Student: The target is the 55 kDa regulatory subunit B of serine/threonine-protein phosphatase 2A, possibly just one domain of it. Where does our 64-residue minibinder sit on it?

Target sequence: MDTEGPIEPDQTFEPVDQITWKFNQVKGNIDADVHTEADVISCVEFSHDGEYLATGDKGGRVVIFQRDQSGKNTVYSAFQSHEHEFDYLKSLEIDEKINQIRWLKKKNAANFILSTNDKTIKLWKMSE

Starting binder: NRVKIVPKDEDSFREVMEGGDDEEDILEVVDTVEEAARAAGQSEPQVKRVVRVARKVAREVINN

Co-folded model of the target and the binder:
């Protein structure tokens, strides 16, 4: 029988679950008095379970937020991941800007993050 | 008891991979490293170097 194939659209309305979008938070220095280019957010990534949010900026910093019980993301940790470098062979500055962040799938109690600039990838362990 | 963020090396790849449930999970870590390096715009030699390290560790973990 041919009934497993595509079904014509039913013109009667069906109830469906709808996503409701609600404002939560803005992250970054939109309204802060710190106005350097280095503070511009250049990448963001949620952890696989949504418990953490990682941001990277043009200054080479990573900020990790943790979701609290109210659903807000509060600062969990912040660190200088990459620093400005100069490659004397190529007469080139190596930008500290964070280009990508990736969370590794959780294999045990620890969480691991990759952060990258133009030159290097660094692996960071979140423990405790 | 605050969270520690520390740079890691070859031993850290091993720690990540030794928590894996099977070979597919372990090899997924290598794929993630490669994808991150390429997405960051790193040169092919840089990508190959870091991937080589990750694959070496993955192979050691799988064979143990």

Tutor: On a group of strands and adjoining loops. The binder's first strand lies against target Y76, F79, W124 and M126. Helix 1 meets target L104, F112, L123 and K125, while helix 2 reaches target R102, K105 and L114. All structures and effects here come from computation, not from experiment.

Student: What happens with V to T at position 16 and E to N at position 28?

Tutor: The pair is predicted to destabilize the complex. Binder V16 in helix 1 rests against target L104 and F112, and E28 in helix 2 forms a salt bridge with target K105. The mutant cannot be placed reliably, but a hydroxyl in that greasy patch may be costly. The start remains the working design.

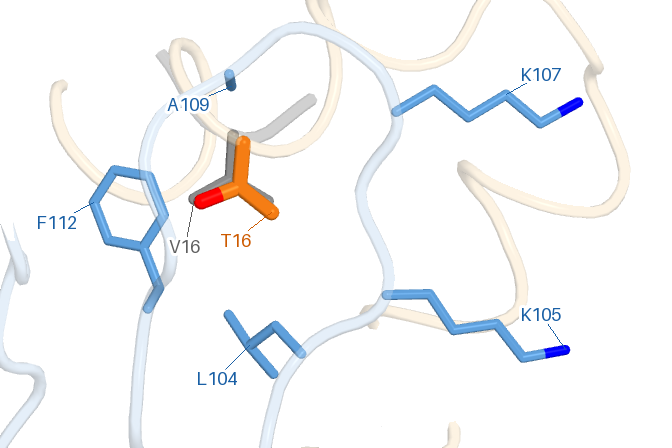
V to T at position 16, with the old side chain gray, the new one orange, and target residues including L104 and F112 blue. Each close-up shows one of several predicted models, with close polar atoms joined by dashes; the discussion ignores those that don't recur across predictions.

Student: And K to P at position 8 with E to L at position 35?

Tutor: This design is far more likely to bind, by the model, and becomes the working design. Loop residue K8 has a backbone hydrogen bond to target L123, which proline only grazes. In helix 2, L35 gives up the salt bridge to target R102. Those losses don't explain the gain, but the whole binder shifts: N1 now bonds to target S127 and R2 to Y76, while V3 leaves target Y76 for F79 and W124. The new seating may be the benefit, though neither mutation is isolated.

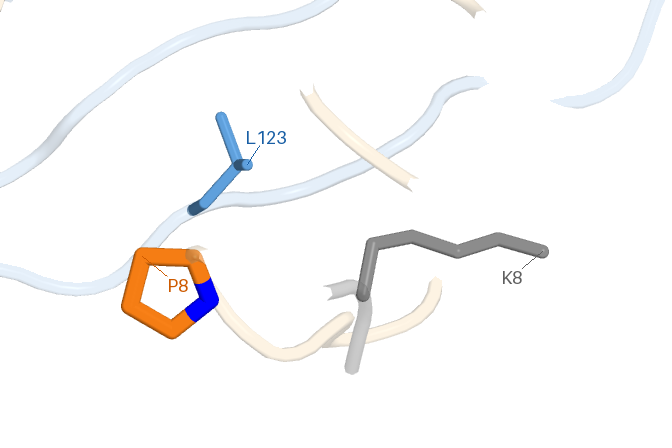
K to P at position 8 near target L123, with the old binder laid onto the new pose.

Student: What about P to A at position 7 and A to G at position 36?

Tutor: They are predicted to destabilize the complex. Either loop residue at 7 only brushes target L123. In helix 2, glycine loses alanine's packing against target L114 and may loosen the helix. Some hydrogen bonding to target S127 also goes.

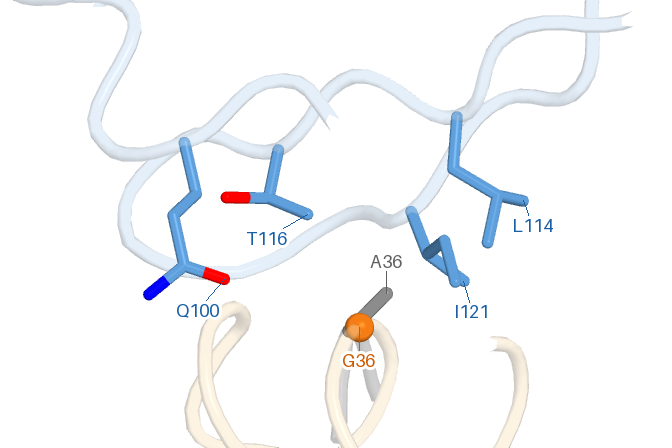
A to G at position 36, with target L114, T116 and I121.

Student: How about R to L at position 2 with S to F at position 12?

Tutor: By the model, binding is much less likely. F12 in helix 1 reaches target L104, F112 and L123, where serine hardly made contact. But near the binder's tip, L2 loses arginine's packing and hydrogen bond with target Y76. Binder N1 takes these over, perhaps inadequately, or the new ring may crowd the interface.

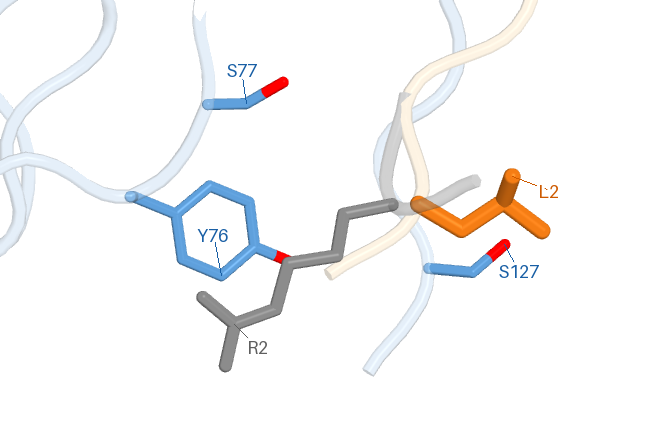
R to L at position 2, with target Y76, S77 and S127.

Student: Suppose we take K to R at position 4 and I to D at position 5?

Tutor: Predicted stability is about the same, so neither is kept. In the binder's strand, R4 retains the backbone bond to target K125, although their positive charges lie close. D5 still meets target W124 but loses isoleucine's packing against K122.

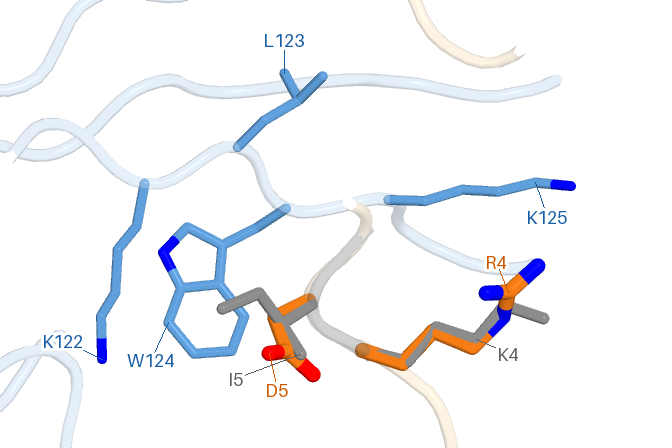
K to R at position 4 and I to D at position 5, with target K122, W124 and K125.

Student: What do V to M at position 16 and V to I at position 29 do?

Tutor: They are predicted to destabilize the complex severely. M16 keeps valine's contacts and adds target L123, while I29 in helix 2 loses close packing with target L104. Both positions face that leucine, so I suspect the extra bulk fits poorly.

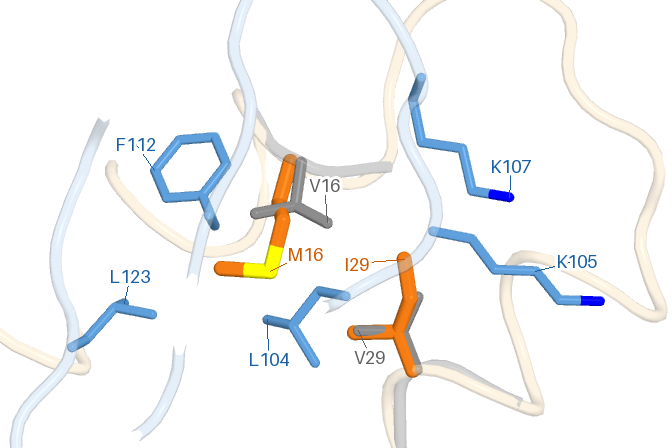
V to M at position 16 and V to I at position 29, with target L104, F112 and L123.

Student: And V to L at position 3 with E to V at position 15?

Tutor: That design is far less likely to bind, by the model, which finds no dependable placement. Binder V3 nestles against target F79 and W124. E15 in helix 1 lies against target F112, pairs with K125 and bonds through its backbone to N108. Crowding the aromatics or removing the charge could be responsible.

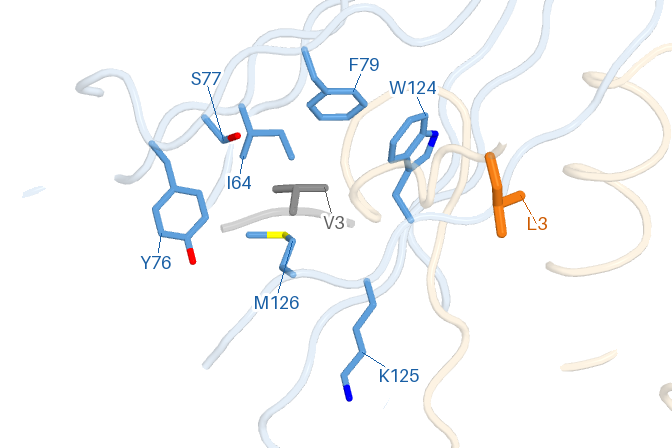
V to L at position 3 near target F79 and W124, with the variant laid onto the earlier pose.

Student: What about E to Q at position 15 and V to Q at position 16?

Tutor: A large destabilization is predicted, and the binder's position becomes uncertain. Q15 has glutamate's shape but cannot form its salt bridge with target K125, while Q16 would bring a polar amide to target L104 and F112. Either may hurt.

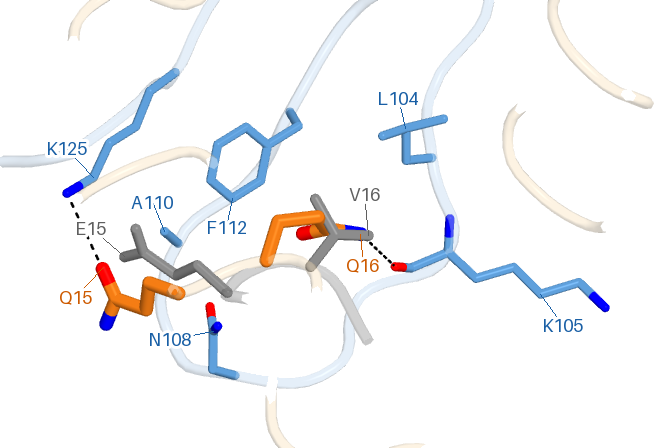
E to Q at position 15 and V to Q at position 16, with target L104, F112 and K125.

Student: How does V to E at position 3 fare with E to Y at position 28?

Tutor: The model makes binding far less likely. E3 leaves target F79 and W124 for K125, and the binder's tip loses its bonds to target S127. Y28 touches target K105 without the former salt bridge. Plausibly, a charge suits the aromatic patch poorly.

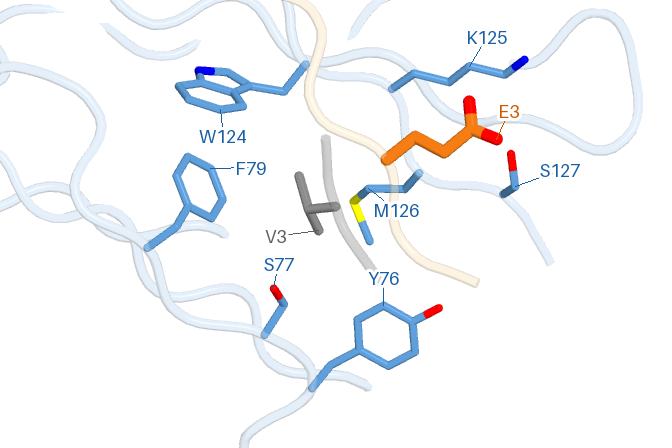
V to E at position 3, with target F79, W124 and K125.

Student: And R to K at position 2 with E to S at position 28?

Tutor: Binding is about as likely, by the model, and the working design stays. K2 preserves arginine's contacts with target Y76. S28 gives up the salt bridge to target K105, which suggests that bridge is dispensable.

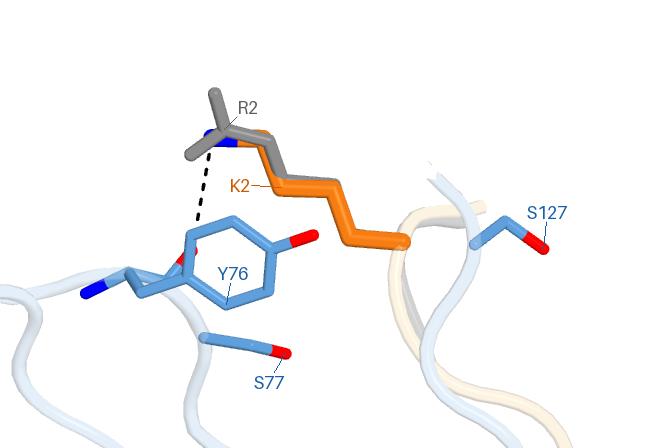
R to K at position 2, with target Y76, S77 and S127.

Student: What follows from V to E at position 6 and E to G at position 28?

Tutor: The complex is predicted to be greatly destabilized. Binder V6, just past the strand, lies against target L123 and pairs with its backbone. Neither new residue holds a lasting contact, and binder R2 loses target Y76. Since serine is tolerated at 28, disrupted backbone pairing or glycine's flexibility seems a likelier cause than the missing salt bridge.

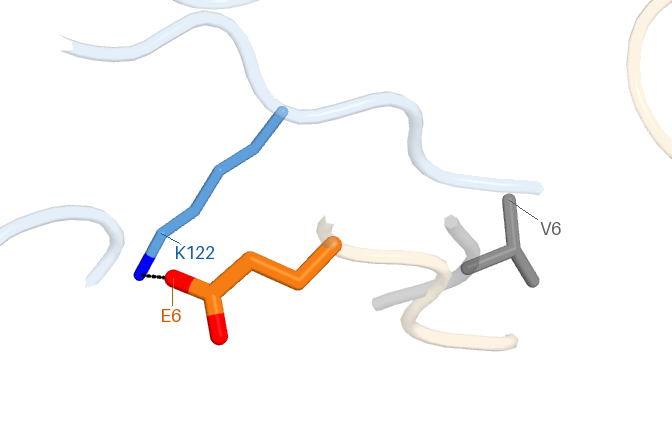
V to E at position 6 near target K122, with the old binder laid onto the new pose.

Student: What about R to Y at position 2 and E to K at position 15?

Tutor: This pair is much less likely to bind, by the model. Y2 keeps a backbone bond to target S127 but loses Y76. K15 only skims target F112, and its reversed charge probably repels target K125, the former salt bridge partner.

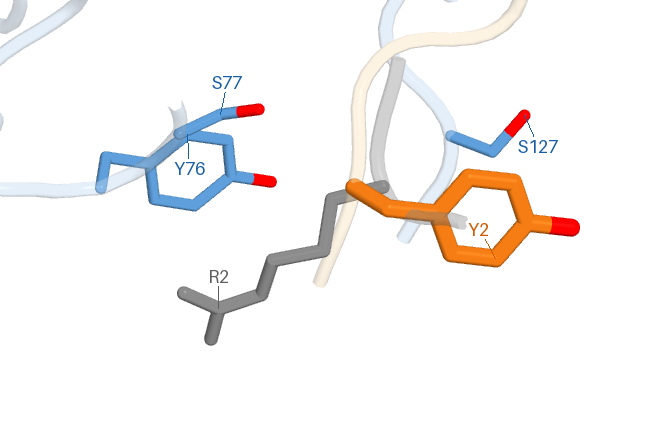
R to Y at position 2, with target Y76, S77 and S127.

Student: And V to L at position 6 with G to L at position 20?

Tutor: Predicted stability hardly moves, so neither carries forward. L6 keeps the backbone bond to target L123 and adds F112 and K125. Loop residue L20 reaches target K105 and K106, where glycine only grazed K107. Lost hydrogen bonds to target S127 and N108 may offset these gains.

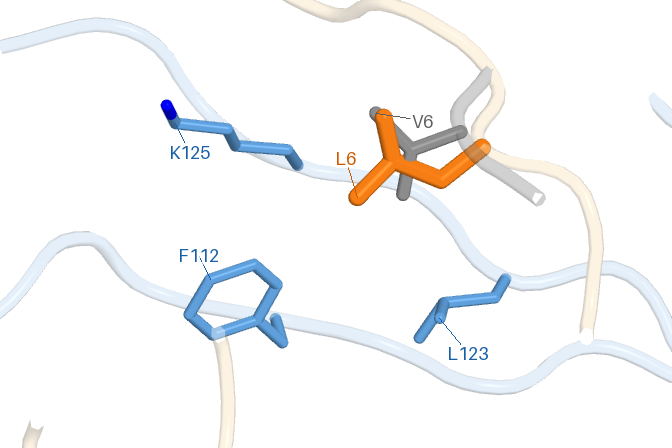
V to L at position 6, with target F112, L123 and K125.

Student: How about V to R at position 33 and A to V at position 36?

Tutor: They are predicted to destabilize the complex sharply, leaving no trustworthy arrangement. Both original residues in helix 2 face target L114, A36 closely and V33 lightly. A long, charged arginine may suit that hydrophobic surface badly, and branched valine could strain the helix.

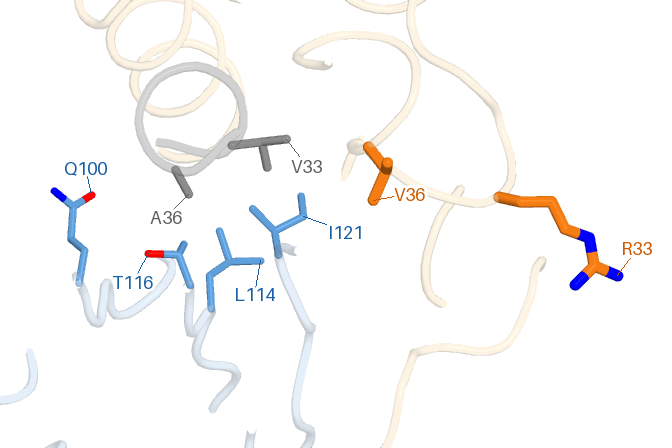
V to R at position 33 and A to V at position 36 near target L114 and I121, with the variant laid onto the earlier pose.

Student: What happens with E to L at position 15 and Q to N at position 42?

Tutor: Binding becomes far less likely, by the model, and no clear pose emerges. Loop residue Q42 has only glancing contact with target K119 and I121, so suspicion falls on L15, which cannot pair with the charge of target K125.

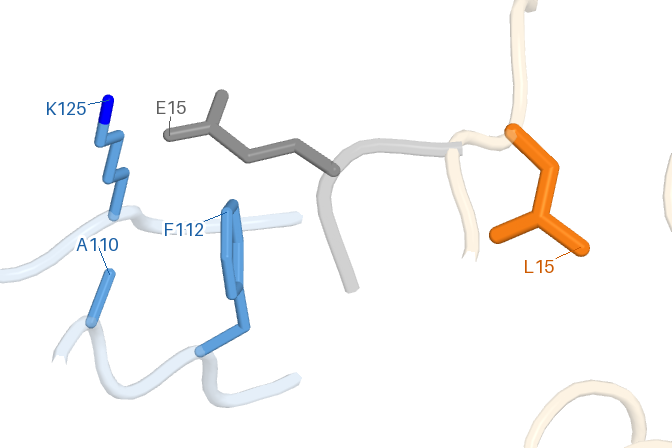
E to L at position 15 near target F112 and K125, with the variant laid onto the earlier pose.

Student: And E to M at position 15 with E to L at position 18?

Tutor: Strong destabilization is predicted, again without a reliable placement. Loop residue E18 scarcely meets target N108. Every design replacing binder E15 has fared badly, which points to its salt bridge, although each carries a second mutation.

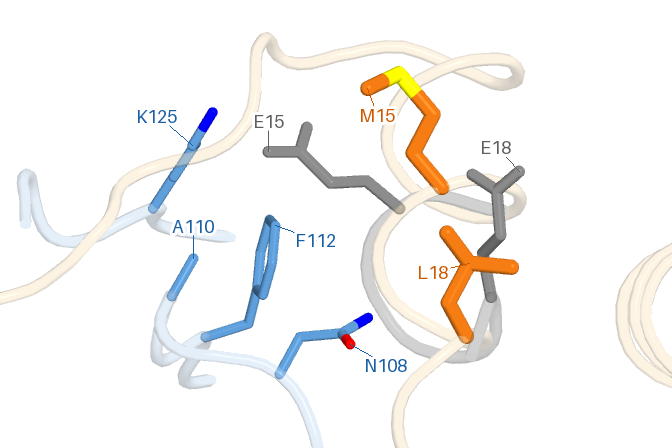
E to M at position 15 and E to L at position 18 near target N108, F112 and K125, with the variant laid onto the earlier pose.

Student: What about I to E at position 5 and G to M at position 20?

Tutor: These are predicted to stabilize the complex, and both enter the working design. E5 keeps isoleucine's packing against target K122 and W124, whereas the shorter aspartate kept only W124, and its charge may suit the lysine. M20 adds contacts with target K105 and K106, though leucine did too without a net gain. Some bonding to target S127 is lost, and neither mutation can take sole credit.

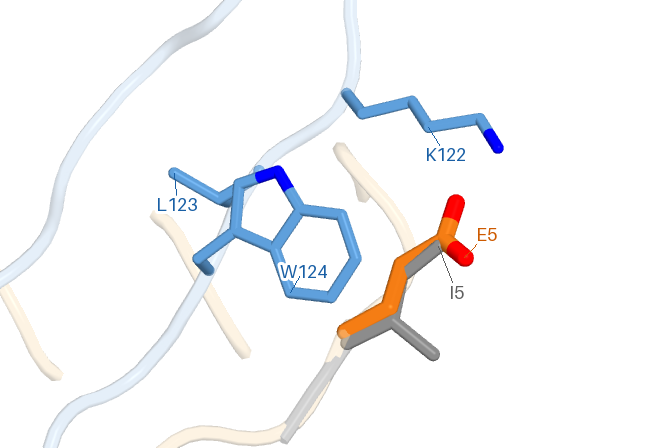
I to E at position 5, with target K122, L123 and W124.

Student: How do D to S at position 25 and A to M at position 36 compare?

Tutor: The model finds binding about equally likely, so the working design stands. In helix 2, S25 trades a salt bridge with target K105 for a hydrogen bond. M36 spreads beyond target L114 to neighbours including Q100, R102 and T116, while binder M20 loses target K106. More contact need not mean a better design.

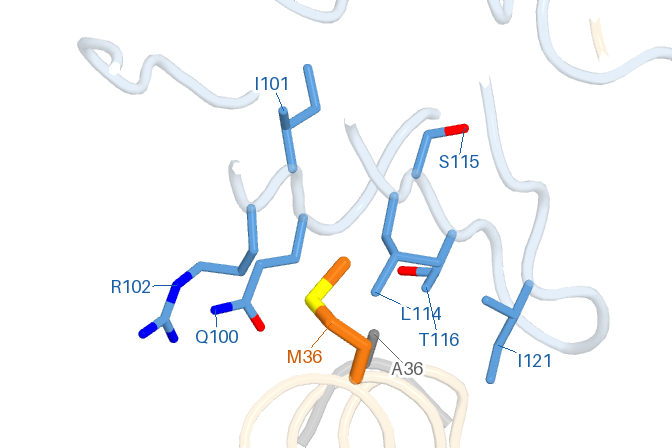
A to M at position 36, with target Q100, R102, L114 and T116.

Student: And K to E at position 4 with D to S at position 25?

Tutor: Predicted stability is essentially unchanged, and neither is adopted. S25 again hydrogen bonds to target K105, and E4 keeps the backbone bond to target K125, which may be why either charge works there. Binder N1 replaces R2 against target Y76, so that arginine contact seems not to be essential.

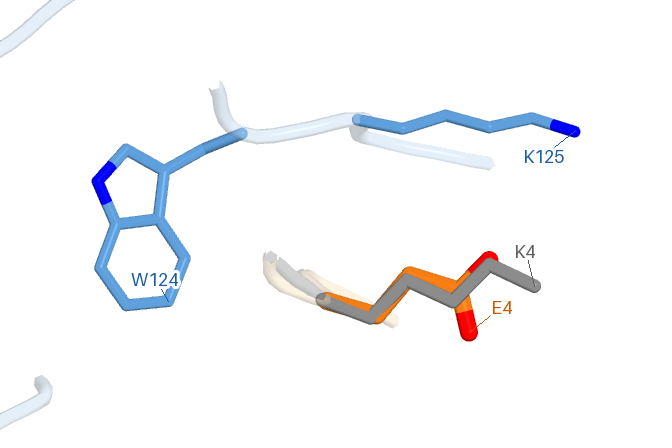
K to E at position 4, with target W124 and K125.

Student: Which design is best overall?

Tutor: The one combining K to P at position 8, E to L at position 35, I to E at position 5 and G to M at position 20. By the model, it is far more likely to bind than the start, and its interface is confidently predicted.

Final binder: NRVKEVPPDEDSFREVMEGMDDEEDILEVVDTVELAARAAGQSEPQVKRVVRVARKVAREVINN

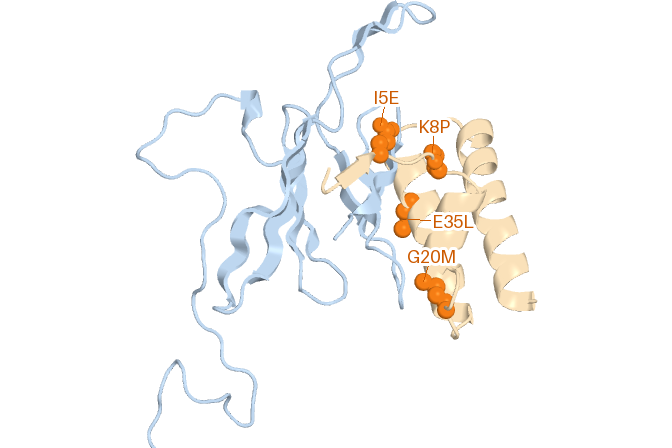
The whole final complex, with the target pale blue, the binder pale orange and side chains that differ from the start as orange spheres.

Student: So what does this target want from a binder?

Tutor: The predictions favor backbone pairing from binder positions 2, 4 and 6 to target S127, K125 and L123, with arginine or lysine at 2 and a hydrophobic residue at 6. They favor compact valines at 3, against target F79 and W124, and at 16 and 29, around target L104. Glutamate at 15, paired with target K125, has the most consistent support. P8 with L35, and E5 with M20, are favored as pairs, while position 4 accepts either charge and 25 and 28 tolerate serine.

Since the mutations come in pairs, the warnings are inferences: avoid removing the charge at 15, putting polar or larger side chains at 3 and 16, adding charge at 6 or 33, and placing glycine in helix 2.